Mutating a nanobody against a YdhG-like protein

The target is a YdhG-like domain-containing protein from Halobacteriovoraceae, and the sequence shown may be just one domain of it.

Target sequence: MKMKDLFKHYPSEVRKRLLELRQLILSVAAKTDGVGEIEECLKWGELSFVTSQTKSGSTIRIDWKQRDPNHYHLYVNCQTKLISIFKEIYPDDFEYGGSRSLSLPLKKRLPKGKLSKCIEIALTYNLKNYKNFFNL

The site combines strand residues, including K43, E46, R61, Y75 and R100, with loop residues, including W44, T59, K65, R67 and V76 to Q79. The binder is a nanobody of 117 residues, numbered sequentially along the chain and not by an antibody scheme.

Starting design: EVQLVESGGGLVQTGGSLRLSCTASGSISSFSAMGWYRQVPGTQYELVAGIENDGDIYYEDSVKGRFTISRDNAKNTLYLQMNSLKPEDTGMYYCAGLNYDRDVESWGQGTQVTVSS

Co-folded model of the target and the binder:
Amino acid sequence: MKMKDLFKHYPSEVRKRLLELRQLILSVAAKTDGVGEIEECLKWGELSFVTSQTKSGSTIRIDWKQRDPNHYHLYVNCQTKLISIFKEIYPDDFEYGGSRSLSLPLKKRLPKGKLSKCIEIALTYNLKNYKNFFNL
Amino acid sequence: EVQLVESGGGLVQTGGSLRLSCTASGSISSFSAMGWYRQVPGTQYELVAGIENDGDIYYEDSVKGRFTISRDNAKNTLYLQMNSLKPEDTGMYYCAGLNYDRDVESWGQGTQVTVSS
Repeated sequence: MKMKDLFKHYPSEVRKRLLELRQLILSVAAKTDGVGEIEECLKWGELSFVTSQTKSGSTIRIDWKQRDPNHYHLYVNCQTKLISIFKEIYPDDFEYGGSRSLSLPLKKRLPKGKLSKCIEIALTYNLKNYKNFFNL
Repeated sequence: EVQLVESGGGLVQTGGSLRLSCTASGSISSFSAMGWYRQVPGTQYELVAGIENDGDIYYEDSVKGRFTISRDNAKNTLYLQMNSLKPEDTGMYYCAGLNYDRDVESWGQGTQVTVSS
């Protein structure tokens, strides 16, 4: 699929938020040493961001689900400590789903500062010792 | 390594129903997601329906409202209920277990579904 066609079948407000989130992820990746070029791909219609060149981090996915129409989501690998780390750093700033999702309300502005930190952690998960995060 | 075996395919008339089953040799909870794929010979595999461990479900647009994916973790079995079948649903149907990146870790051998006019 061409990137200009991303999310065209979604409601326009949803598409706007997902494209903003996409740009934030790409911007963080470009600014973060060791991440390299991000591979973007669609799997099951969900946009995925893969550190395929460097293997520096864990894959991020983003999407919107009709069953939860007022939120859009950043997904992480549930087998990592990523959601637990985000909860420790930002316990009151985001809605979290289990061990794999960070949910953002559609009607609020994207909280770029705090979310950029979460994205950086995900994209560098294998470069830094996040497996020992809670043993500081 | 988890092995997947499909059953329930066959020949059915337009408007008919079939229920596919996929039984695993081990725990299906070890996959991040499972799915049903189909292929007409000479074409790429197409995801028909997928289910995540957290219960999120995806359907291809052409089967939405007609097909239902479900799983029974206690029986290590994935299901696809196919209703209101059409000739364009004809194909080889494969059960798959997937990792988080949506890479297939295990494929079944496939079961043929043929929908006649």

All structures and binding outcomes here are computed estimates, and none has been measured. In the starting model, binder residues A33, L47, Y58 and L98 gather around target W44. The binder's CDR2 loop presents E52, D54 and D56 to the target's arginines, while its CDR3 loop supplies Y100, D101, R102 and D103. Each design is made from the running best, which at first is the starting design.

Design 1. Where E is changed to Y at position 52, the binder's predicted affinity slips. The original glutamate, in CDR2, forms salt bridges with target R61 and R100, although it also lies near the like charge of target E46. The tyrosine variant has no reliable modelled pose. A neutral ring cannot replace those salt bridges, which probably matter more than relief from the repulsion.

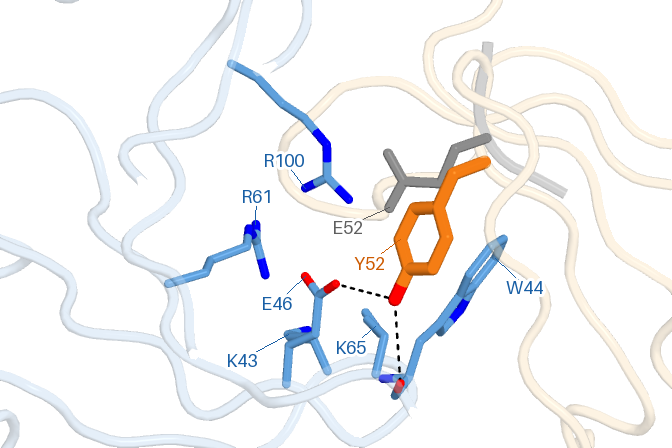
E to Y at binder position 52 near target E46, R61 and R100, with the old side chain gray, the new one orange and target residues blue. Throughout, dashed lines are the polar contacts of just the one model drawn; only those that persist from model to model count as bonds in the text.

Design 2. Checked computationally, Y to N at position 100 looks like a downgrade. This CDR3 tyrosine lies against target T59, R61, V76 and N77, and hydrogen bonds to R61 and the backbone of Y75 and V76. With asparagine, the binder cannot be placed with confidence. The short amide can still form hydrogen bonds, but presumably lacks the reach and surface to cover this patch.

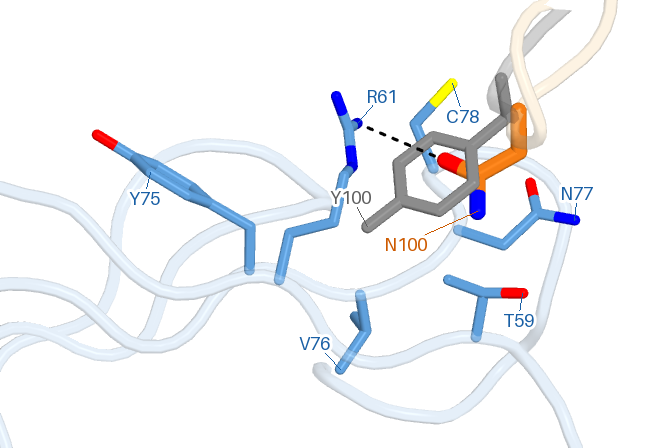
Y to N at binder position 100, with target T59, R61, Y75, V76 and N77.

Design 3. Next to the running best, the variant with D to T at position 103 is predicted to bind far worse. The aspartate, in CDR3, makes a salt bridge with target K43. Threonine removes the charge, and no dependable pose emerges, suggesting that this ion pair helps to seat the loop.

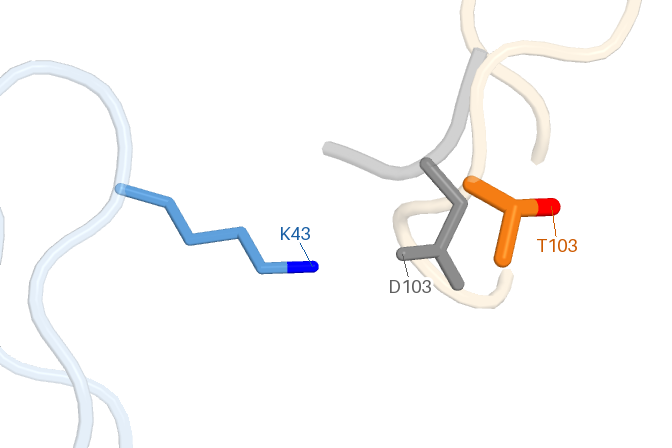
D to T at binder position 103 beside target K43, with the variant laid onto the earlier design's pose.

Design 4. With Y to W at position 100, the binder is predicted to bind more strongly than the running best. Tryptophan keeps the tyrosine's packing partners and adds target Y75 and R100. It gives up the hydrogen bonds to the Y75 and V76 backbone, but forms one to the backbone of target T59, while its own backbone bonds to R61. Elsewhere, the backbone of binder S30 gains a hydrogen bond to target Q79 and binder E52 settles against target R100, though binder R102 loses its salt bridge with target E46. The larger ring appears to fill the patch more completely, and this design becomes the running best.

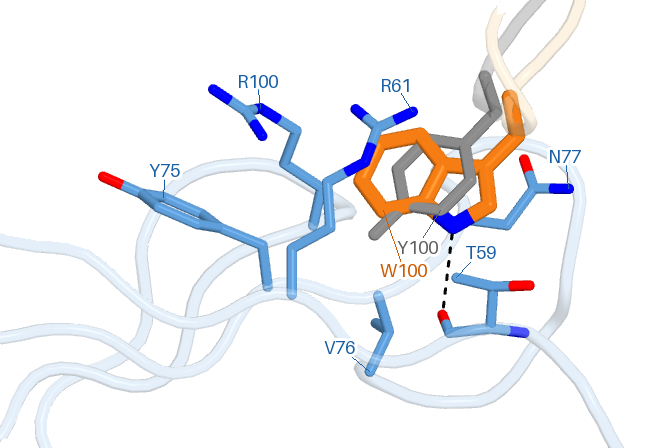
Y to W at binder position 100, with target T59, R61, Y75, V76, N77 and R100.

Design 5. Carrying D to G at position 56, the nanobody is probably a weaker binder than the running best. The CDR2 aspartate forms salt bridges with target R67 and R100, whereas glycine holds no lasting contact with the target. Losing both ion pairs is the simplest explanation.

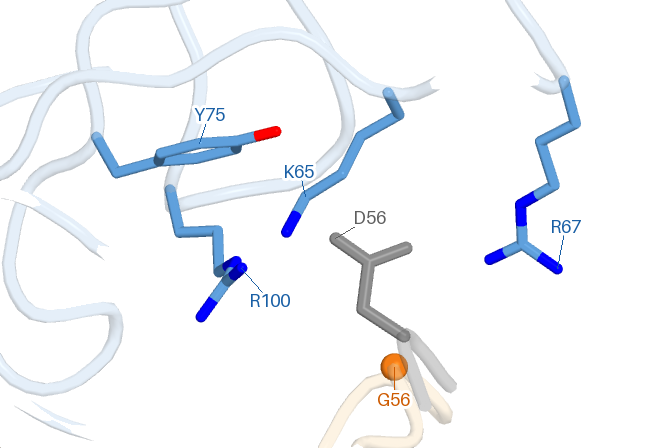
D to G at binder position 56, with target K65, R67, Y75 and R100.

Design 6. Where D becomes L at position 56, computed affinity falls. Leucine gives up the same two salt bridges and only grazes target E46 and K65, while binder E52 no longer rests against target R100. Hydrophobic bulk seems a poor substitute for negative charge among these charged side chains.

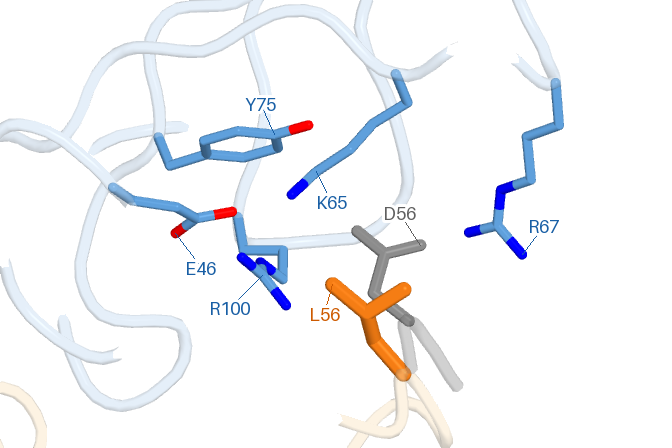
D to L at binder position 56, with target E46, K65, R67 and R100.

Design 7. In the model, A to G at position 33 together with W to G at position 100 looks like a step down. The CDR1 alanine packs against target W44, which glycine scarcely reaches. At position 100 all the ring's packing disappears, leaving backbone hydrogen bonds to target R61 and Q79. Neighbouring contacts rearrange, and binder E52 moves against target W44 and loses its salt bridge with R61. The missing tryptophan is a plausible cause, but the two mutations cannot be separated.

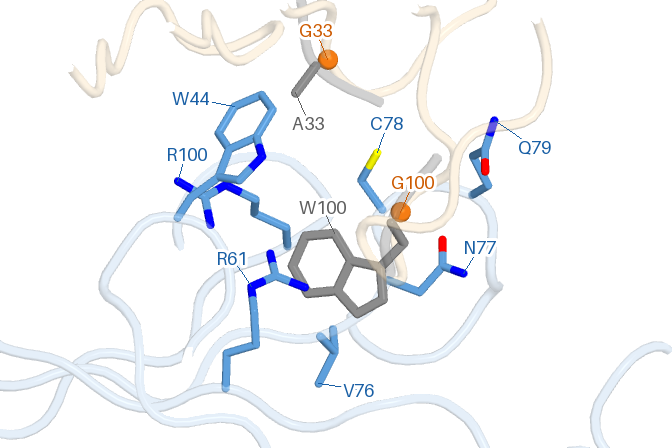
W to G at binder position 100 and A to G at position 33, with target W44, R61, V76, N77, Q79 and R100.

Design 8. Compared with the running best, the variant with E to K at position 52 is expected to bind far worse. Lysine puts a positive charge where glutamate paired with target R61 and R100, and the model finds no convincing pose. Together with the tyrosine variant, this suggests that the two arginines call for an acid here, despite nearby target E46.

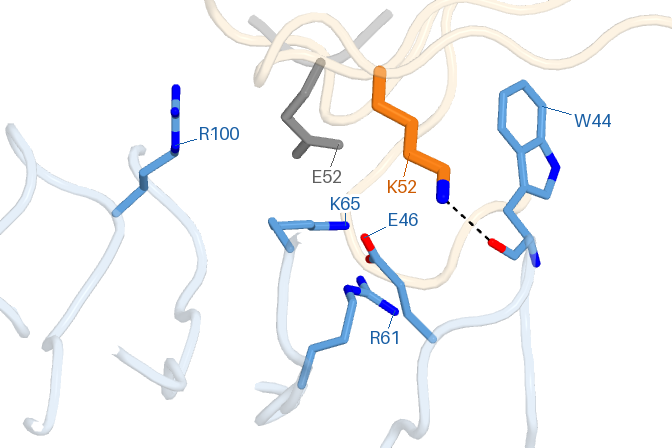
E to K at binder position 52, with target E46, R61, K65 and R100.

Design 9. With L to G at position 98, the binder is computed to bind far more weakly than the running best. This CDR3 leucine packs against target W44, and without it the pose is uncertain. Glycine removes a hydrophobic contact and may also loosen the loop that carries binder W100.

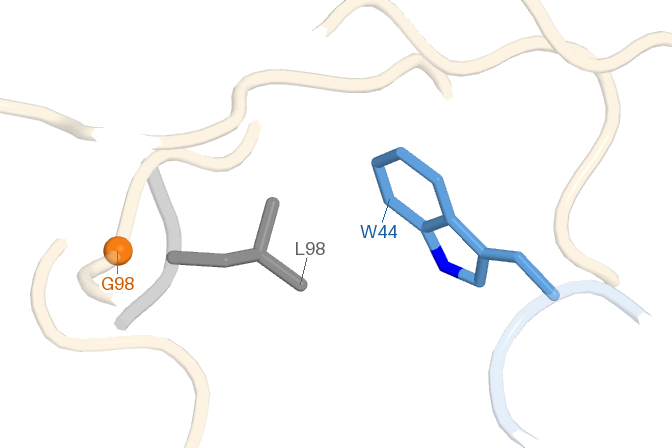
L to G at binder position 98 beside target W44, with the variant laid onto the earlier design's pose.

Design 10. Carrying D to N at position 56 and D to G at position 101, the nanobody is predicted to be a much weaker binder than the running best. Asparagine keeps the shape of D56 but lacks the charge that pairs with target R67 and R100. Glycine removes the CDR3 side chain that hydrogen bonds to target T59, and may loosen the backbone that bonds to target K43. No trustworthy pose results, and either mutation or both could be responsible.

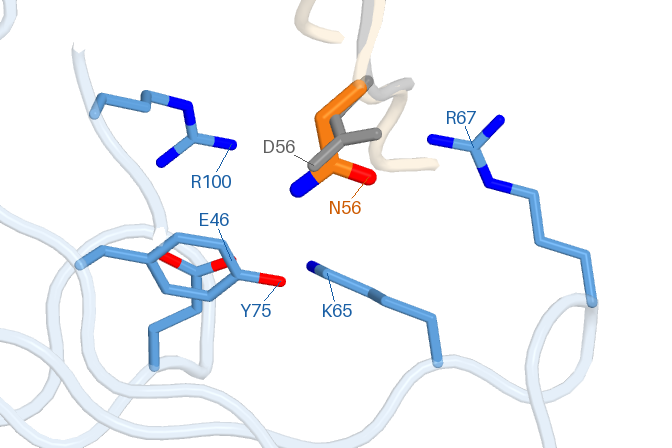
D to N at binder position 56, with target K65, R67 and R100 and the variant laid onto the earlier design's pose.

Design 11. Where Y to F at position 58 is combined with D to E at position 101, predicted affinity climbs. In the running best, the CDR2 tyrosine packs against target W44 and E46 and hydrogen bonds to E46 and K65. Phenylalanine retains only the W44 contact. Glutamate at 101 keeps both of the aspartate's hydrogen bonds, to target T59 and, through its backbone, to K43. The contacts do not explain the gain, and neither mutation can take the credit alone. Both are carried forward in the new running best.

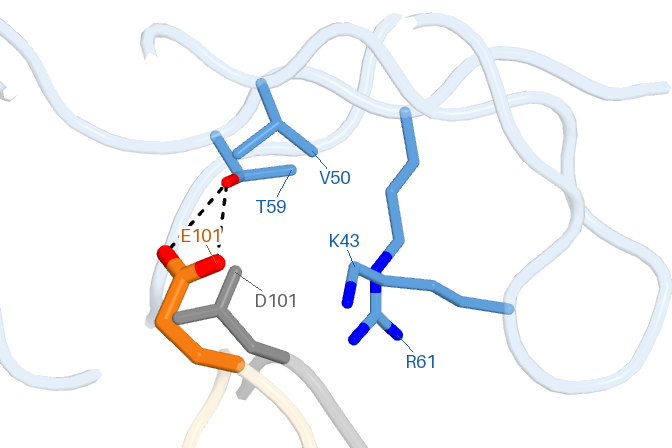
D to E at binder position 101, with target K43, V50, T59 and R61.

Design 12. Checked by computation, G to K at position 50 with W to Y at position 100 looks like a large downgrade. The CDR2 glycine just brushes target W44, the tryptophan covers the patch around target R61, and the variant has no secure pose. Tyrosine at 100 is compatible with the starting pose, though less favored than tryptophan, so crowding of W44 by lysine may contribute. That mutation is not tested alone.

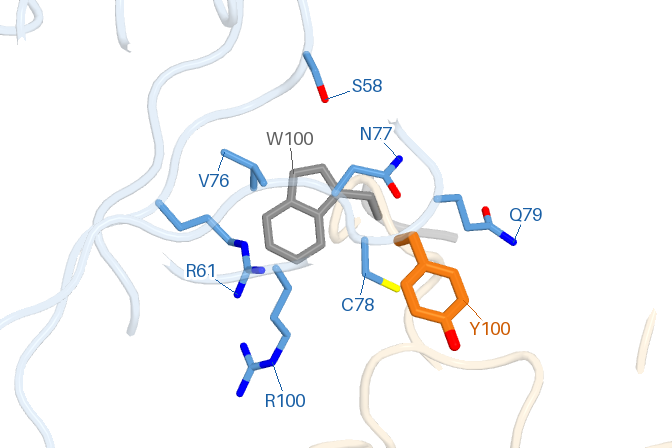
W to Y at binder position 100, with target R61, V76, N77, Q79 and R100.

Design 13. Next to the running best, the variant with D to K at position 56 is modelled as binding far worse. Lysine trades the salt bridges with target R67 and R100 for new ones with target E46 and D63. Binder E52 and D54 also gain salt bridges, to target R100 and K65 respectively. These new pairs apparently cannot make up for placing a positive charge where the arginines had an acidic partner.

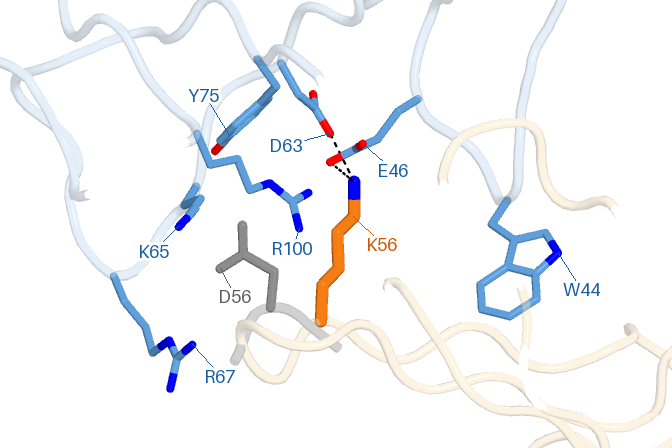
D to K at binder position 56, with target E46, D63, K65, R67 and R100.

Design 14. With R to K at position 102, the binder is expected to bind more strongly than the running best. Both CDR3 side chains pack against target K43 and W44, and both lie near the like charge of target R61. The slimmer lysine may fit more easily, but the unchanged contacts offer no explanation. This design becomes the running best.

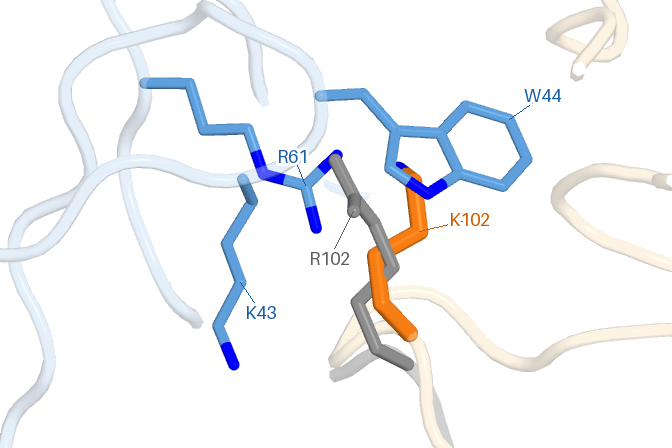
R to K at binder position 102, with target K43, W44 and R61.

Design 15. Carrying D to Y at position 56, the nanobody is probably a weaker binder than the running best. Tyrosine keeps the aspartate's packing against target K65, and binder E52 gains contact with target W44, but the salt bridges with target R67 and R100 are gone. Every replacement tried here removes the negative charge, which is the likely common cause of their poorer predictions.

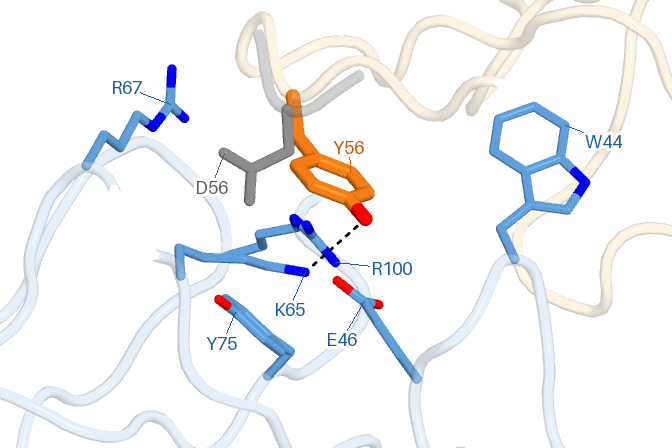
D to Y at binder position 56, with target E46, K65, R67 and R100.

Design 16. Where S to T at position 30 accompanies G to D at position 50, predicted affinity drops steeply, and the binder's placement becomes uncertain. The CDR1 serine bonds to target Q79 through its backbone, which threonine could in principle also do. Aspartate adds bulk and charge beside target W44. Both designs that enlarge G50 fare badly, hinting at a tight space, but each includes a second mutation.

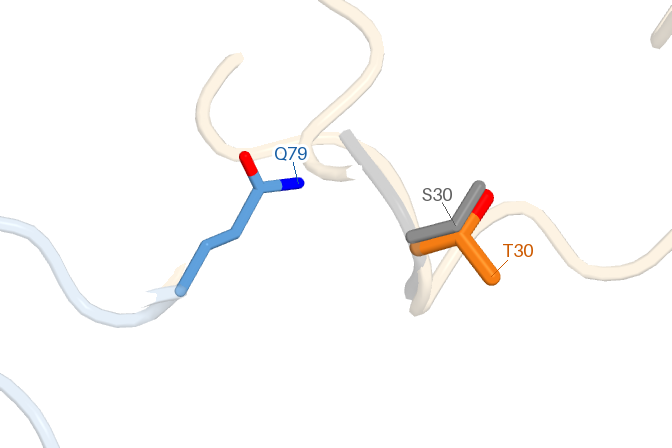
S to T at binder position 30 beside target Q79, with the variant laid onto the earlier design's pose.

The best overall is design 14, which carries Y to F at position 58, Y to W at position 100, D to E at position 101 and R to K at position 102. It is predicted to bind far better than the starting design, and its interface is modelled with confidence.

Final design: EVQLVESGGGLVQTGGSLRLSCTASGSISSFSAMGWYRQVPGTQYELVAGIENDGDIFYEDSVKGRFTISRDNAKNTLYLQMNSLKPEDTGMYYCAGLNWEKDVESWGQGTQVTVSS

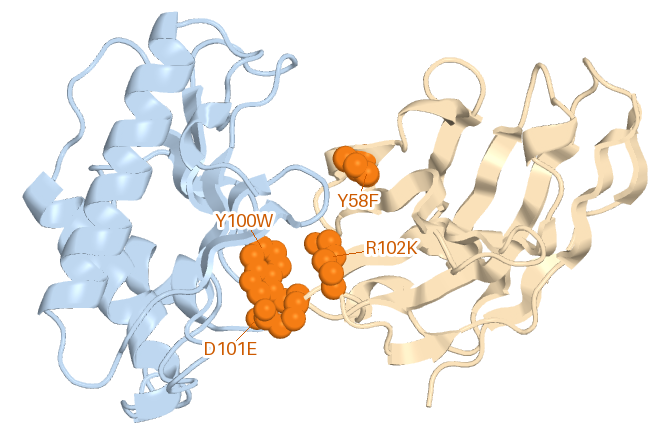
The whole final complex, with the target pale blue, the binder pale orange and the side chains that differ from the start as orange spheres.

Against this target, the predictions favor a large aromatic side chain at binder position 100, with tryptophan the best of those tried, spread across target R61, Y75, V76, N77 and R100. They also favor hydrophobic packing around target W44, supplied by binder L98 along with A33, L47 and F58. The target's R61, R67 and R100 are best met by acids at binder positions 52 and 56, supported by the untested D54. In CDR3, the preferred combination is E101, which hydrogen bonds to target T59, with K102 and D103, although the salt bridge from D103 to target K43 is not evident in the final model.

The changes to avoid are neutralizing or reversing the charge at binder positions 52 and 56, removing the acid at 103, and shrinking the side chains at 98 and 100. More tentatively, the predictions favor keeping glycine at position 50, next to target W44.